Tuning a nanobody against a PqqD family protein

The starting design is a 126-residue nanobody that lays its CDR3 loop across the helices and strands of its target, with CDR2 and part of the framework alongside. That target is an HPr-rel-A system PqqD family protein from the Bacteroidota/Chlorobiota group. All structures and binding effects described here are computed, not measured.

Target sequence: MPTLKIKTDIAISDTGFVFIPSTGDSFSVNPMGAELINLIKQGKQVDDIKKKILSSYTIDPATFEKDYYDFVRQLKQYNLLTEK

Starting nanobody: EVQLVESGGGVVQPGGSLRLSCAASGFTISTYAMYWYRQAAGIERELIASIARSGIISYVDSVKGRFTISRDNSENTMYLQMNSLRAEDTGLYYCAKDTKPSASYFAILRDSDLVWGQGTLVTVSS

Folding the sequences together gives this model.
């Protein structure tokens, strides 16, 4: 099973500001997005991430899964993630 | 014709409170995700609070428990109640509207994807 990893050459602030030195790109992620990225950095798998976020927010589990994979796809498009 | 006008900034002692308002015109505030950013001198604007179209609210850790975002749809206005203010909260506070009507829980936000207010200054002076 591939594990998602955040590339080590990017800078992510506690407030969700992301800077990519190799491209010079920057953007923000919302606080839920920042929490998601932090859980990925900790090596958590999707089931554990879902459990953690659902314990903190009243959100729809099916919508969580759709939004999670959409967000992961966007992070891959920004070249922020690897699968190992 | 889309406009966001922030108000309520001012000078306050540490431990004090302020309530910021973001009056929206040209769109219905409940149909888009809305954000509060702040900018201290010499650094980039940083997102501090969000309210999704769905009403789901999230905060960065540095303001959790001290700041409360809310929205009054009948007034077409978003608010930020700031309590227990600290010197590090000093900065220019902006509200922002997402240009996309997405309901996604997780968002990537570029400055060009947002409509910005002019900002309101908060100074926490010891």
């Amino acid at each position: 099973m591939p594990t998602l990893k955040i590339k080590t050459d990017i800078a992510i602030s506690d407030t969700g500001f992301v800077f990519i030195p190799s491209t010079g790109d920057s953007f923000s992620v919302n606080p839920m997005g920042a929490e998601l990225i932090n859980l990925i950095k900790q090596g958590k798998q999707v089931d554990d991430i879902k459990k953690k976020i659902l314990s903190s927010y009243t959100i729809d589990p099916a919508t969580f899964e759709k939004d999670y994979y959409d967000f992961v796809r966007q992070l891959k498009q920004y070249n922020l993630l690897t699968e190992k | 014709e889309v406009q966001l006008v922030e108000s309520g900034g001012g000078v306050v002692q540490p431990g004090g409170s302020l309530r910021l308002s973001c009056a929206a015109s040209g769109f219905t505030i409940s149909t888009y995700a809305m954000y509060w950013y702040r900018q201290a001198a010499g650094i980039e604007r940083e997102l501090i609070a969000s309210i999704a179209r769905s009403g789901i609210i999230s905060y960065v850790d540095s303001v959790k428990g001290r700041f409360t975002i809310s929205r009054d749809n009948s007034e077409n206005t978003m608010y930020l109640q700031m309590n227990s203010l600290r010197a590090e909260d000093t900065g220019l506070y902006y509200c922002a509207k997402d240009t996309k009507p997405s309901a996604s829980y997780f968002a990537i936000l570029r400055d060009s994807d947002l409509v910005w207010g002019q900002g309101t200054l908060v100074t926490v002076s010891s």

Residues are numbered sequentially along each chain, not by an antibody scheme. The binder's Phe106 sits in a largely hydrophobic pocket that includes target Leu36, Ile53, Phe64 and Phe71, while the backbones of binder Ala107 and Leu109 hydrogen bond to target Asn30 and Ser28. Each mutant is made from the best design so far, the template, and its substitutions are kept only if predicted binding improves.

The first substitution is Leu109 to Gln. The leucine rests against target Ser28 as well as pairing with its backbone. Set against the template, the mutant is indistinguishable in predicted binding. Glutamine loses the packing but keeps the backbone bond, which suggests that the main chain matters more here.

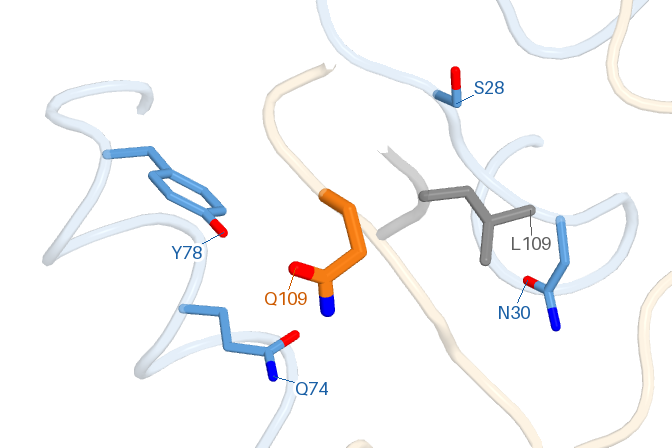
Leu109 to Gln near target Ser28, Asn30, Gln74 and Tyr78, with the old side chain gray, the new one orange and target residues blue. The close-ups each come from a single predicted structure, whose polar contacts are dashed; the text follows the consensus of the predictions, so the two can differ.

Next comes Ile108 to Leu, where the isoleucine touches target Phe27, Phe71, Gln74 and Tyr78. This mutant is predicted to bind more strongly and becomes the template. Leucine trades Phe71 for target Leu80, and binder Tyr37 gains a hydrogen bond to target Ser28. Moving the side chain's branch one carbon outward may let the loop settle more comfortably.

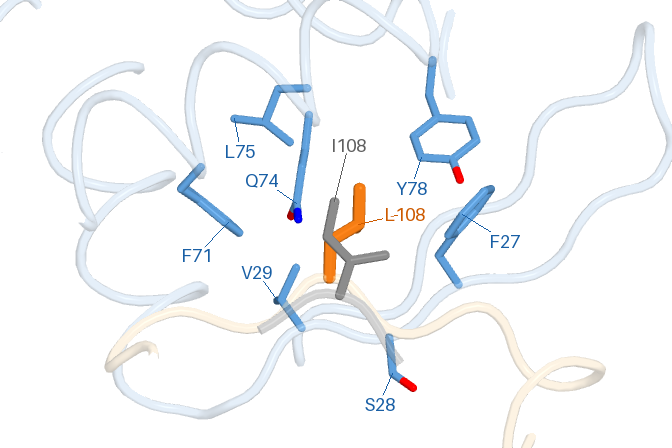
Ile108 to Leu among target Phe27, Val29, Phe71, Gln74 and Tyr78.

Tyr35 to Phe and Tyr59 to Trp alter two binder residues that only graze target Asn30 and Pro31, respectively. With both in place, modelled binding is weaker than the template's. Phe35 has no stable contact, and Trp59 still only brushes Pro31. These small differences do not explain the loss.

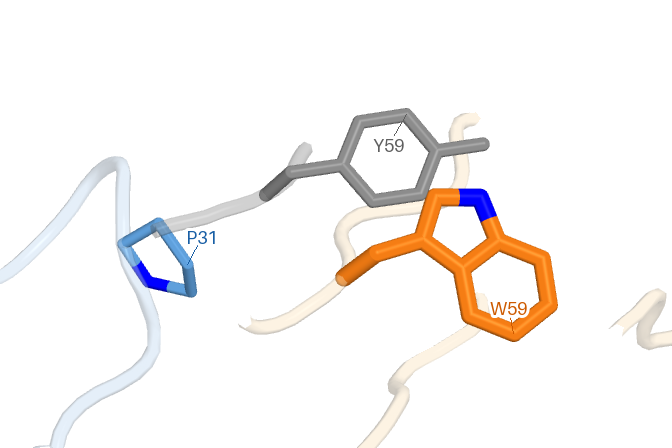
Binder Tyr59 to Trp beside target Pro31.

Tyr35 to Phe is then paired with Leu109 to Asp, changing the residues beside target Asn30 and Ser28. If you make these substitutions, predicted binding goes down sharply. Asp109 keeps the backbone bond and loses the packing, just as glutamine did. The cost may therefore come from placing a charge at the interface, from losing the Tyr35 hydroxyl, or both.

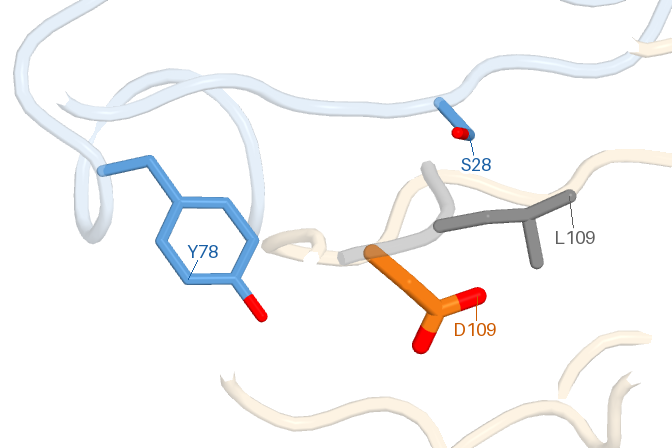
Leu109 to Asp with target Ser28 and Tyr78.

In CDR2, Ser58 to Phe replaces a small residue lying against target Pro31. Compared with the template, the mutant's computed binding is inferior. The ring contacts target Met32 instead, perhaps because it is too large for the spot that serine occupies.

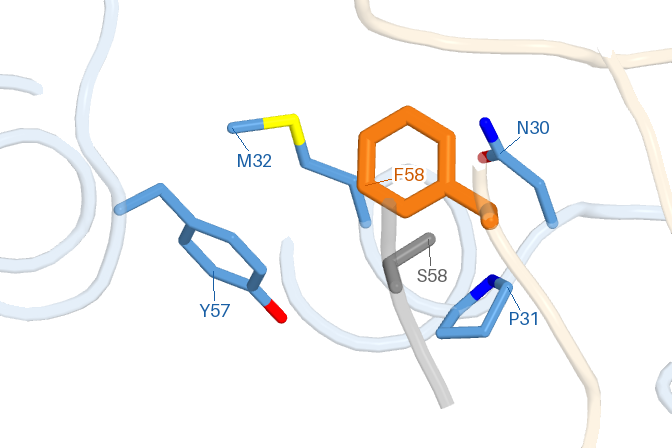
Ser58 to Phe near target Asn30, Pro31, Met32 and Tyr57.

Ala107 to Gly removes a methyl group that rests on target Asn30. It seems from the prediction that this mutant binds far less strongly than the template. The backbone hydrogen bonds to Asn30 survive, but the packing is gone. Glycine also makes a loop more flexible, which probably raises the cost of holding this stretch in its bound shape.

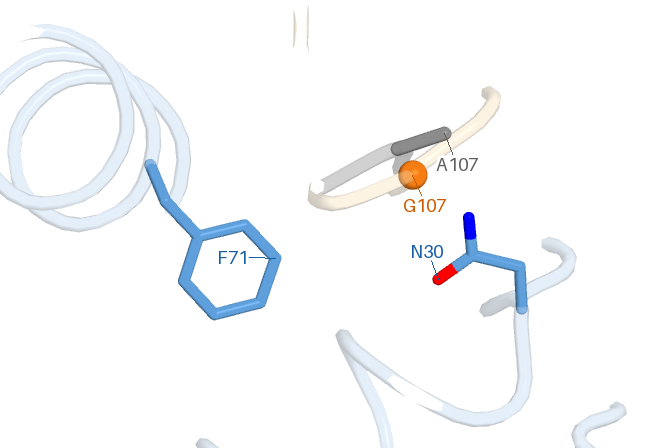
Ala107 to Gly beside target Asn30 and Phe71.

Arg110 to Ile changes a residue that lies along target Phe27 and Tyr78 and hydrogen bonds to the latter. With isoleucine in place, binding is expected to be weaker. Both rings are still contacted, but the hydrogen bond disappears, so arginine's polar tip appears to add something that packing alone cannot.

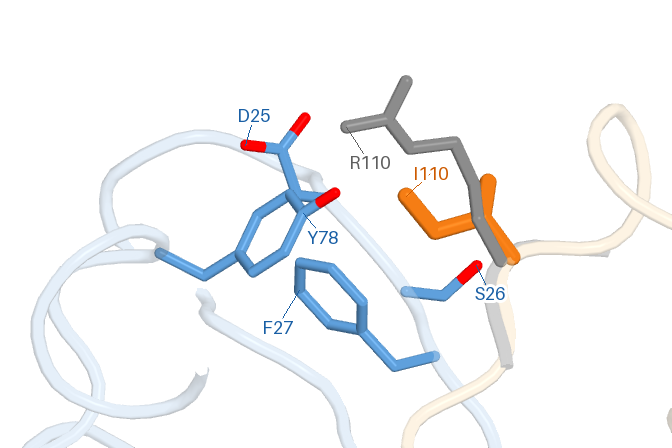
Arg110 to Ile with target Asp25, Ser26, Phe27 and Tyr78.

Tyr105 to Asp replaces a ring that touches target Met32, Ile59, Thr63 and Phe64. Make this substitution and predicted binding goes down. The backbone still bonds to target Asn30 and Asp67, but the contacts with Thr63 and Phe64 are lost. The new carboxylate also sits close to that of Asp67, making repulsion a likely contributor.

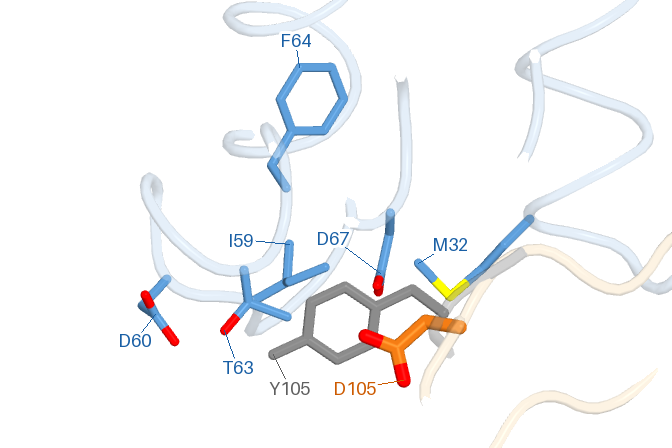
Tyr105 to Asp among target Met32, Ile59, Thr63, Phe64 and Asp67.

Binder Tyr59 to Ile revisits a residue that only skims target Pro31. Set beside the template, the mutant shows no clear difference in computed binding. Isoleucine is just as marginal a contact, so the interface seems not to need a ring here.

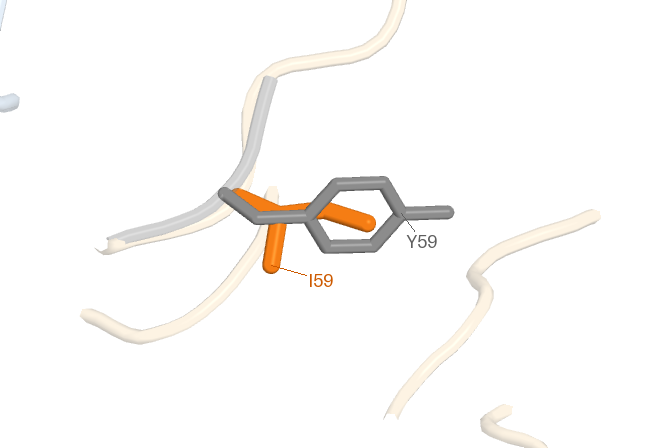
Binder Tyr59 to Ile, with the old binder laid onto the new pose and no target residue near enough to draw.

The next mutant combines Ser50 to Val, Ser58 to Tyr and Arg110 to Leu. Ser50 grazes target Asn30 and Pro31, Ser58 rests on Pro31, and Arg110 engages target Phe27 and Tyr78. The mutant is predicted to bind far less strongly. No reliable pose emerges, so its contacts cannot be read, though two of the substitutions echo earlier losses: a ring at 58 and a hydrophobic residue at 110.

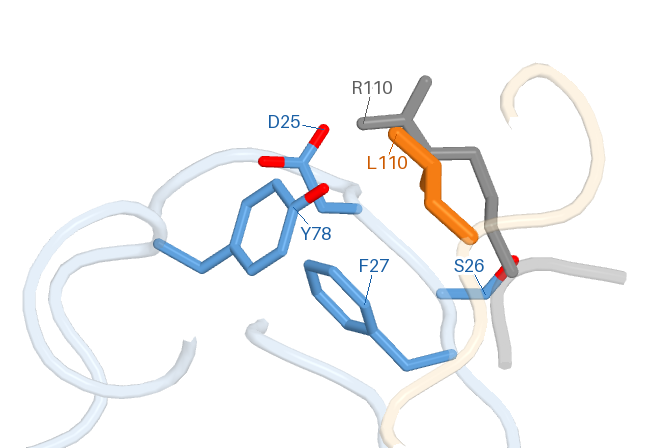
Arg110 to Leu with target Asp25, Ser26, Phe27 and Tyr78.

Ile57 to Thr, Tyr105 to Asp and Leu108 to Ile also arrive together. Binder Ile57 brushes target Tyr57, Tyr105 covers the patch around target Met32, and Leu108 touches target Phe27, Gln74, Tyr78 and Leu80. With all three in place, modelled binding is weaker. Thr57 stays peripheral, Asp105 again lies near target Asp67, and Ile108 exchanges Leu80 for target Val29 and Phe71. Both Asp105 and Ile108 fare worse in single comparisons, so either could contribute.

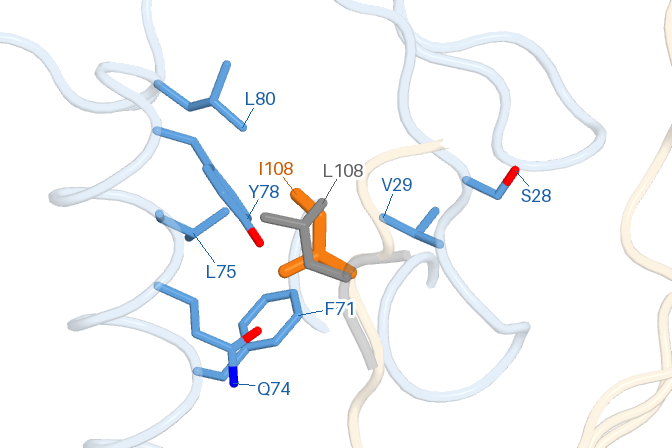
Leu108 to Ile among target Val29, Phe71, Gln74, Tyr78 and Leu80.

Another mutant joins Lys100 to Arg, Tyr105 to Ser and Leu108 to Ile. Lys100 has no lasting contact, while the other two sit against the target's Met32 and Phe27 patches. If you make these substitutions, predicted binding stays put. Arg100 just reaches target Gln74 and Tyr78, Ser105 hydrogen bonds to target Asp67, and Ile108 again meets target Phe71. Gains and losses may be cancelling.

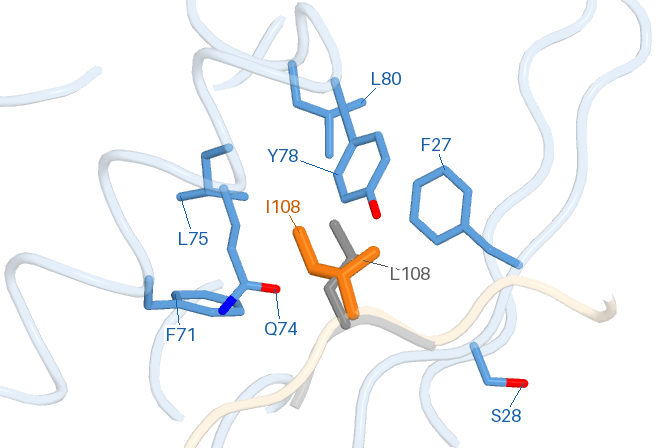
Leu108 to Ile among target Phe27, Phe71, Gln74, Leu75 and Tyr78.

Lys100 to Arg and Tyr105 to Ser are then made with Leu108 retained, replacing the same idle lysine and the ring on target Met32. Against the template, predicted binding is superior, and both substitutions are carried forward. Arg100 hydrogen bonds to target Gln74 and Tyr78, and the Ser105 hydroxyl to target Asp67. These bonds plausibly outweigh the lost ring, though neither substitution can be credited alone. The previous mutant differs only at 108, which again favors leucine over isoleucine.

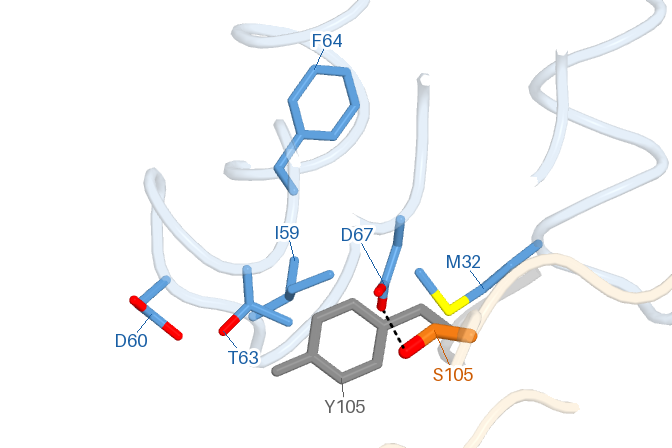
Tyr105 to Ser near target Met32, Ile59, Thr63, Phe64 and Asp67.

Ile57 to Thr and Ser102 to Asn change binder residues in faint contact with target Tyr57 and Gln74, respectively. In the prediction, this mutant seems to bind less strongly than the new template. Thr57 makes no stable contact, and Asn102 only skims target Asp70, Arg73 and Gln74. Binder Arg100 loses its bond to Gln74 with nothing in exchange, which may be part of the cost.

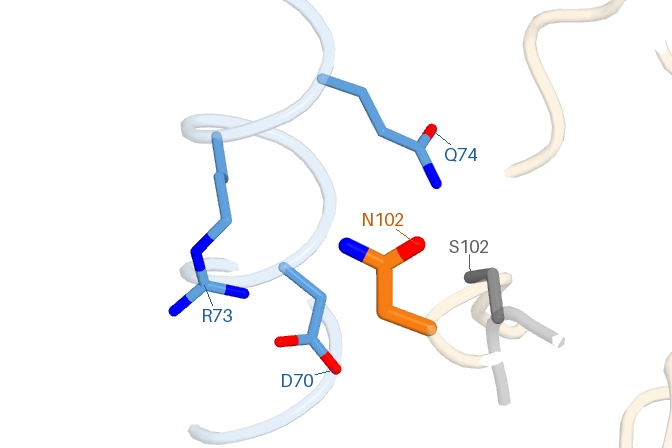
Ser102 to Asn beside target Asp70, Arg73 and Gln74.

Ser105 to Asp comes next, together with Leu108 to Ile. The serine bonds to target Asp67, and the leucine now lies against target Phe27, Val29, Phe71 and Tyr78. With this pair in place, computed binding is much weaker. Ile108 keeps those neighbors, but Asp105 swaps a hydrogen bond for a like charge beside Asp67. That repulsion probably compounds the penalty for isoleucine.

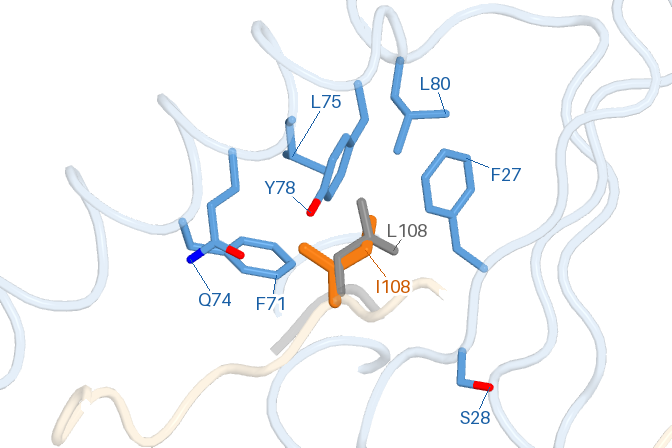
Leu108 to Ile with target Phe27, Phe71, Gln74, Tyr78 and Leu80.

Ser105 to Thr adds a methyl group to the residue that touches target Met32 and bonds to target Asp67. Make this substitution and expected binding holds steady, so serine stays. Threonine keeps the side-chain bond to Asp67, although the backbone bond to it is lost. Either small hydroxyl residue appears to suit this site.

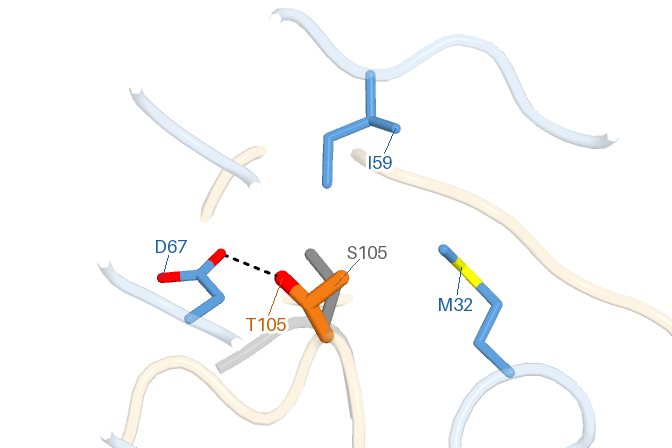
Ser105 to Thr near target Met32, Ile59 and Asp67.

Ser58 to Thr, Ser102 to Asn and Ala103 to Gly are tried as a group. Ser58 touches target Pro31, Met32 and Tyr57, Ser102 grazes target Gln74, and Ala103 grazes target Lys66 and Asp67. Set against the template, the mutant is superior in predicted binding and takes its place. Binder Thr58 hydrogen bonds to target Asn30, Asn102 bonds to Gln74, and Arg100 shifts from Gln74 to target Gln77. Asn102 forms no such bond when paired with Thr57, so glycine may help position it, but no single substitution is isolated here.

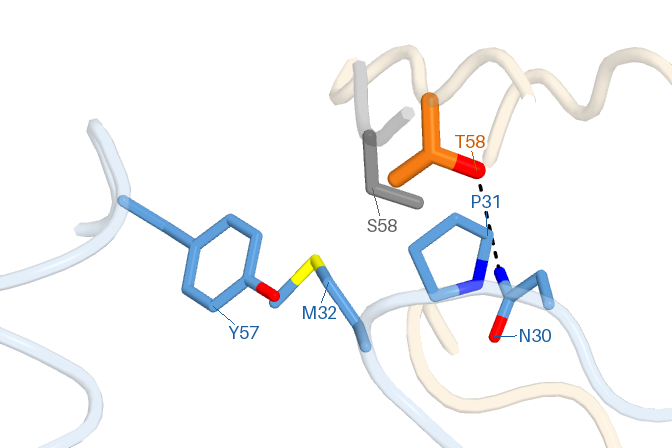
Ser58 to Thr beside target Asn30, Pro31, Met32 and Tyr57.

Ile56 to Thr alters a CDR2 residue that leans on target Ile59. The mutant is predicted to bind less strongly than the template. Threonine only brushes target Met32, Thr58 and Ile59, and the binder's hydrogen bonds to target Gln74 and Gln77 disappear. The shorter, more polar side chain probably cannot maintain the hydrophobic contact.

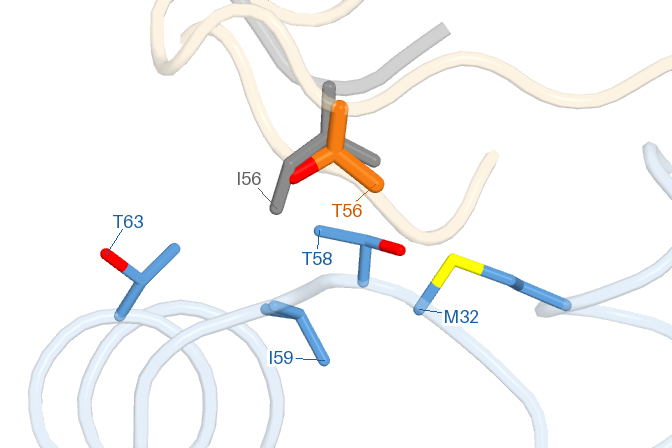
Ile56 to Thr near target Met32, Thr58, Ile59 and Thr63.

The best design overall therefore carries Ser58 to Thr, Lys100 to Arg, Ser102 to Asn, Ala103 to Gly, Tyr105 to Ser and Ile108 to Leu. Its interface is confidently modelled, and its predicted binding is far better than that of the starting design.

Final nanobody: EVQLVESGGGVVQPGGSLRLSCAASGFTISTYAMYWYRQAAGIERELIASIARSGIITYVDSVKGRFTISRDNSENTMYLQMNSLRAEDTGLYYCAKDTRPNGSSFALLRDSDLVWGQGTLVTVSS

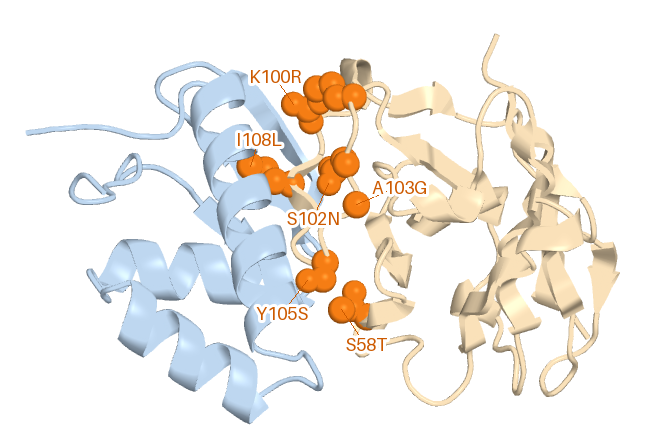
The final complex, with the target pale blue, the binder pale orange and the side chains that differ from the start as orange spheres.

For this target, the predictions favor an interface built on binder residues 105 to 110. Phe106 fills the hydrophobic pocket, though no alternative is tested there. Alanine is strongly preferred to glycine at 107, and leucine to isoleucine at 108, against target Phe27 and Tyr78. Position 109 seems to work through its backbone and accepts leucine or glutamine. Beside target Asp67, position 105 does well with serine or threonine, at least in the company of Arg100.

Around that core, the predictions favor arginine at 110, which in the final design forms a salt bridge with target Asp25, and a hydrophobic residue at 56, against target Ile59. They also favor a small hydroxyl residue at 58 and hydrogen-bonding side chains at 100 and 102 that reach target Gln74, Gln77 and Tyr78, although these gains come only in combinations. They argue against a negative charge at 105, a bulky ring at 58 and a purely hydrophobic side chain at 110. With less certainty, they also discourage aspartate at 109 and removing the hydroxyl from binder Tyr35.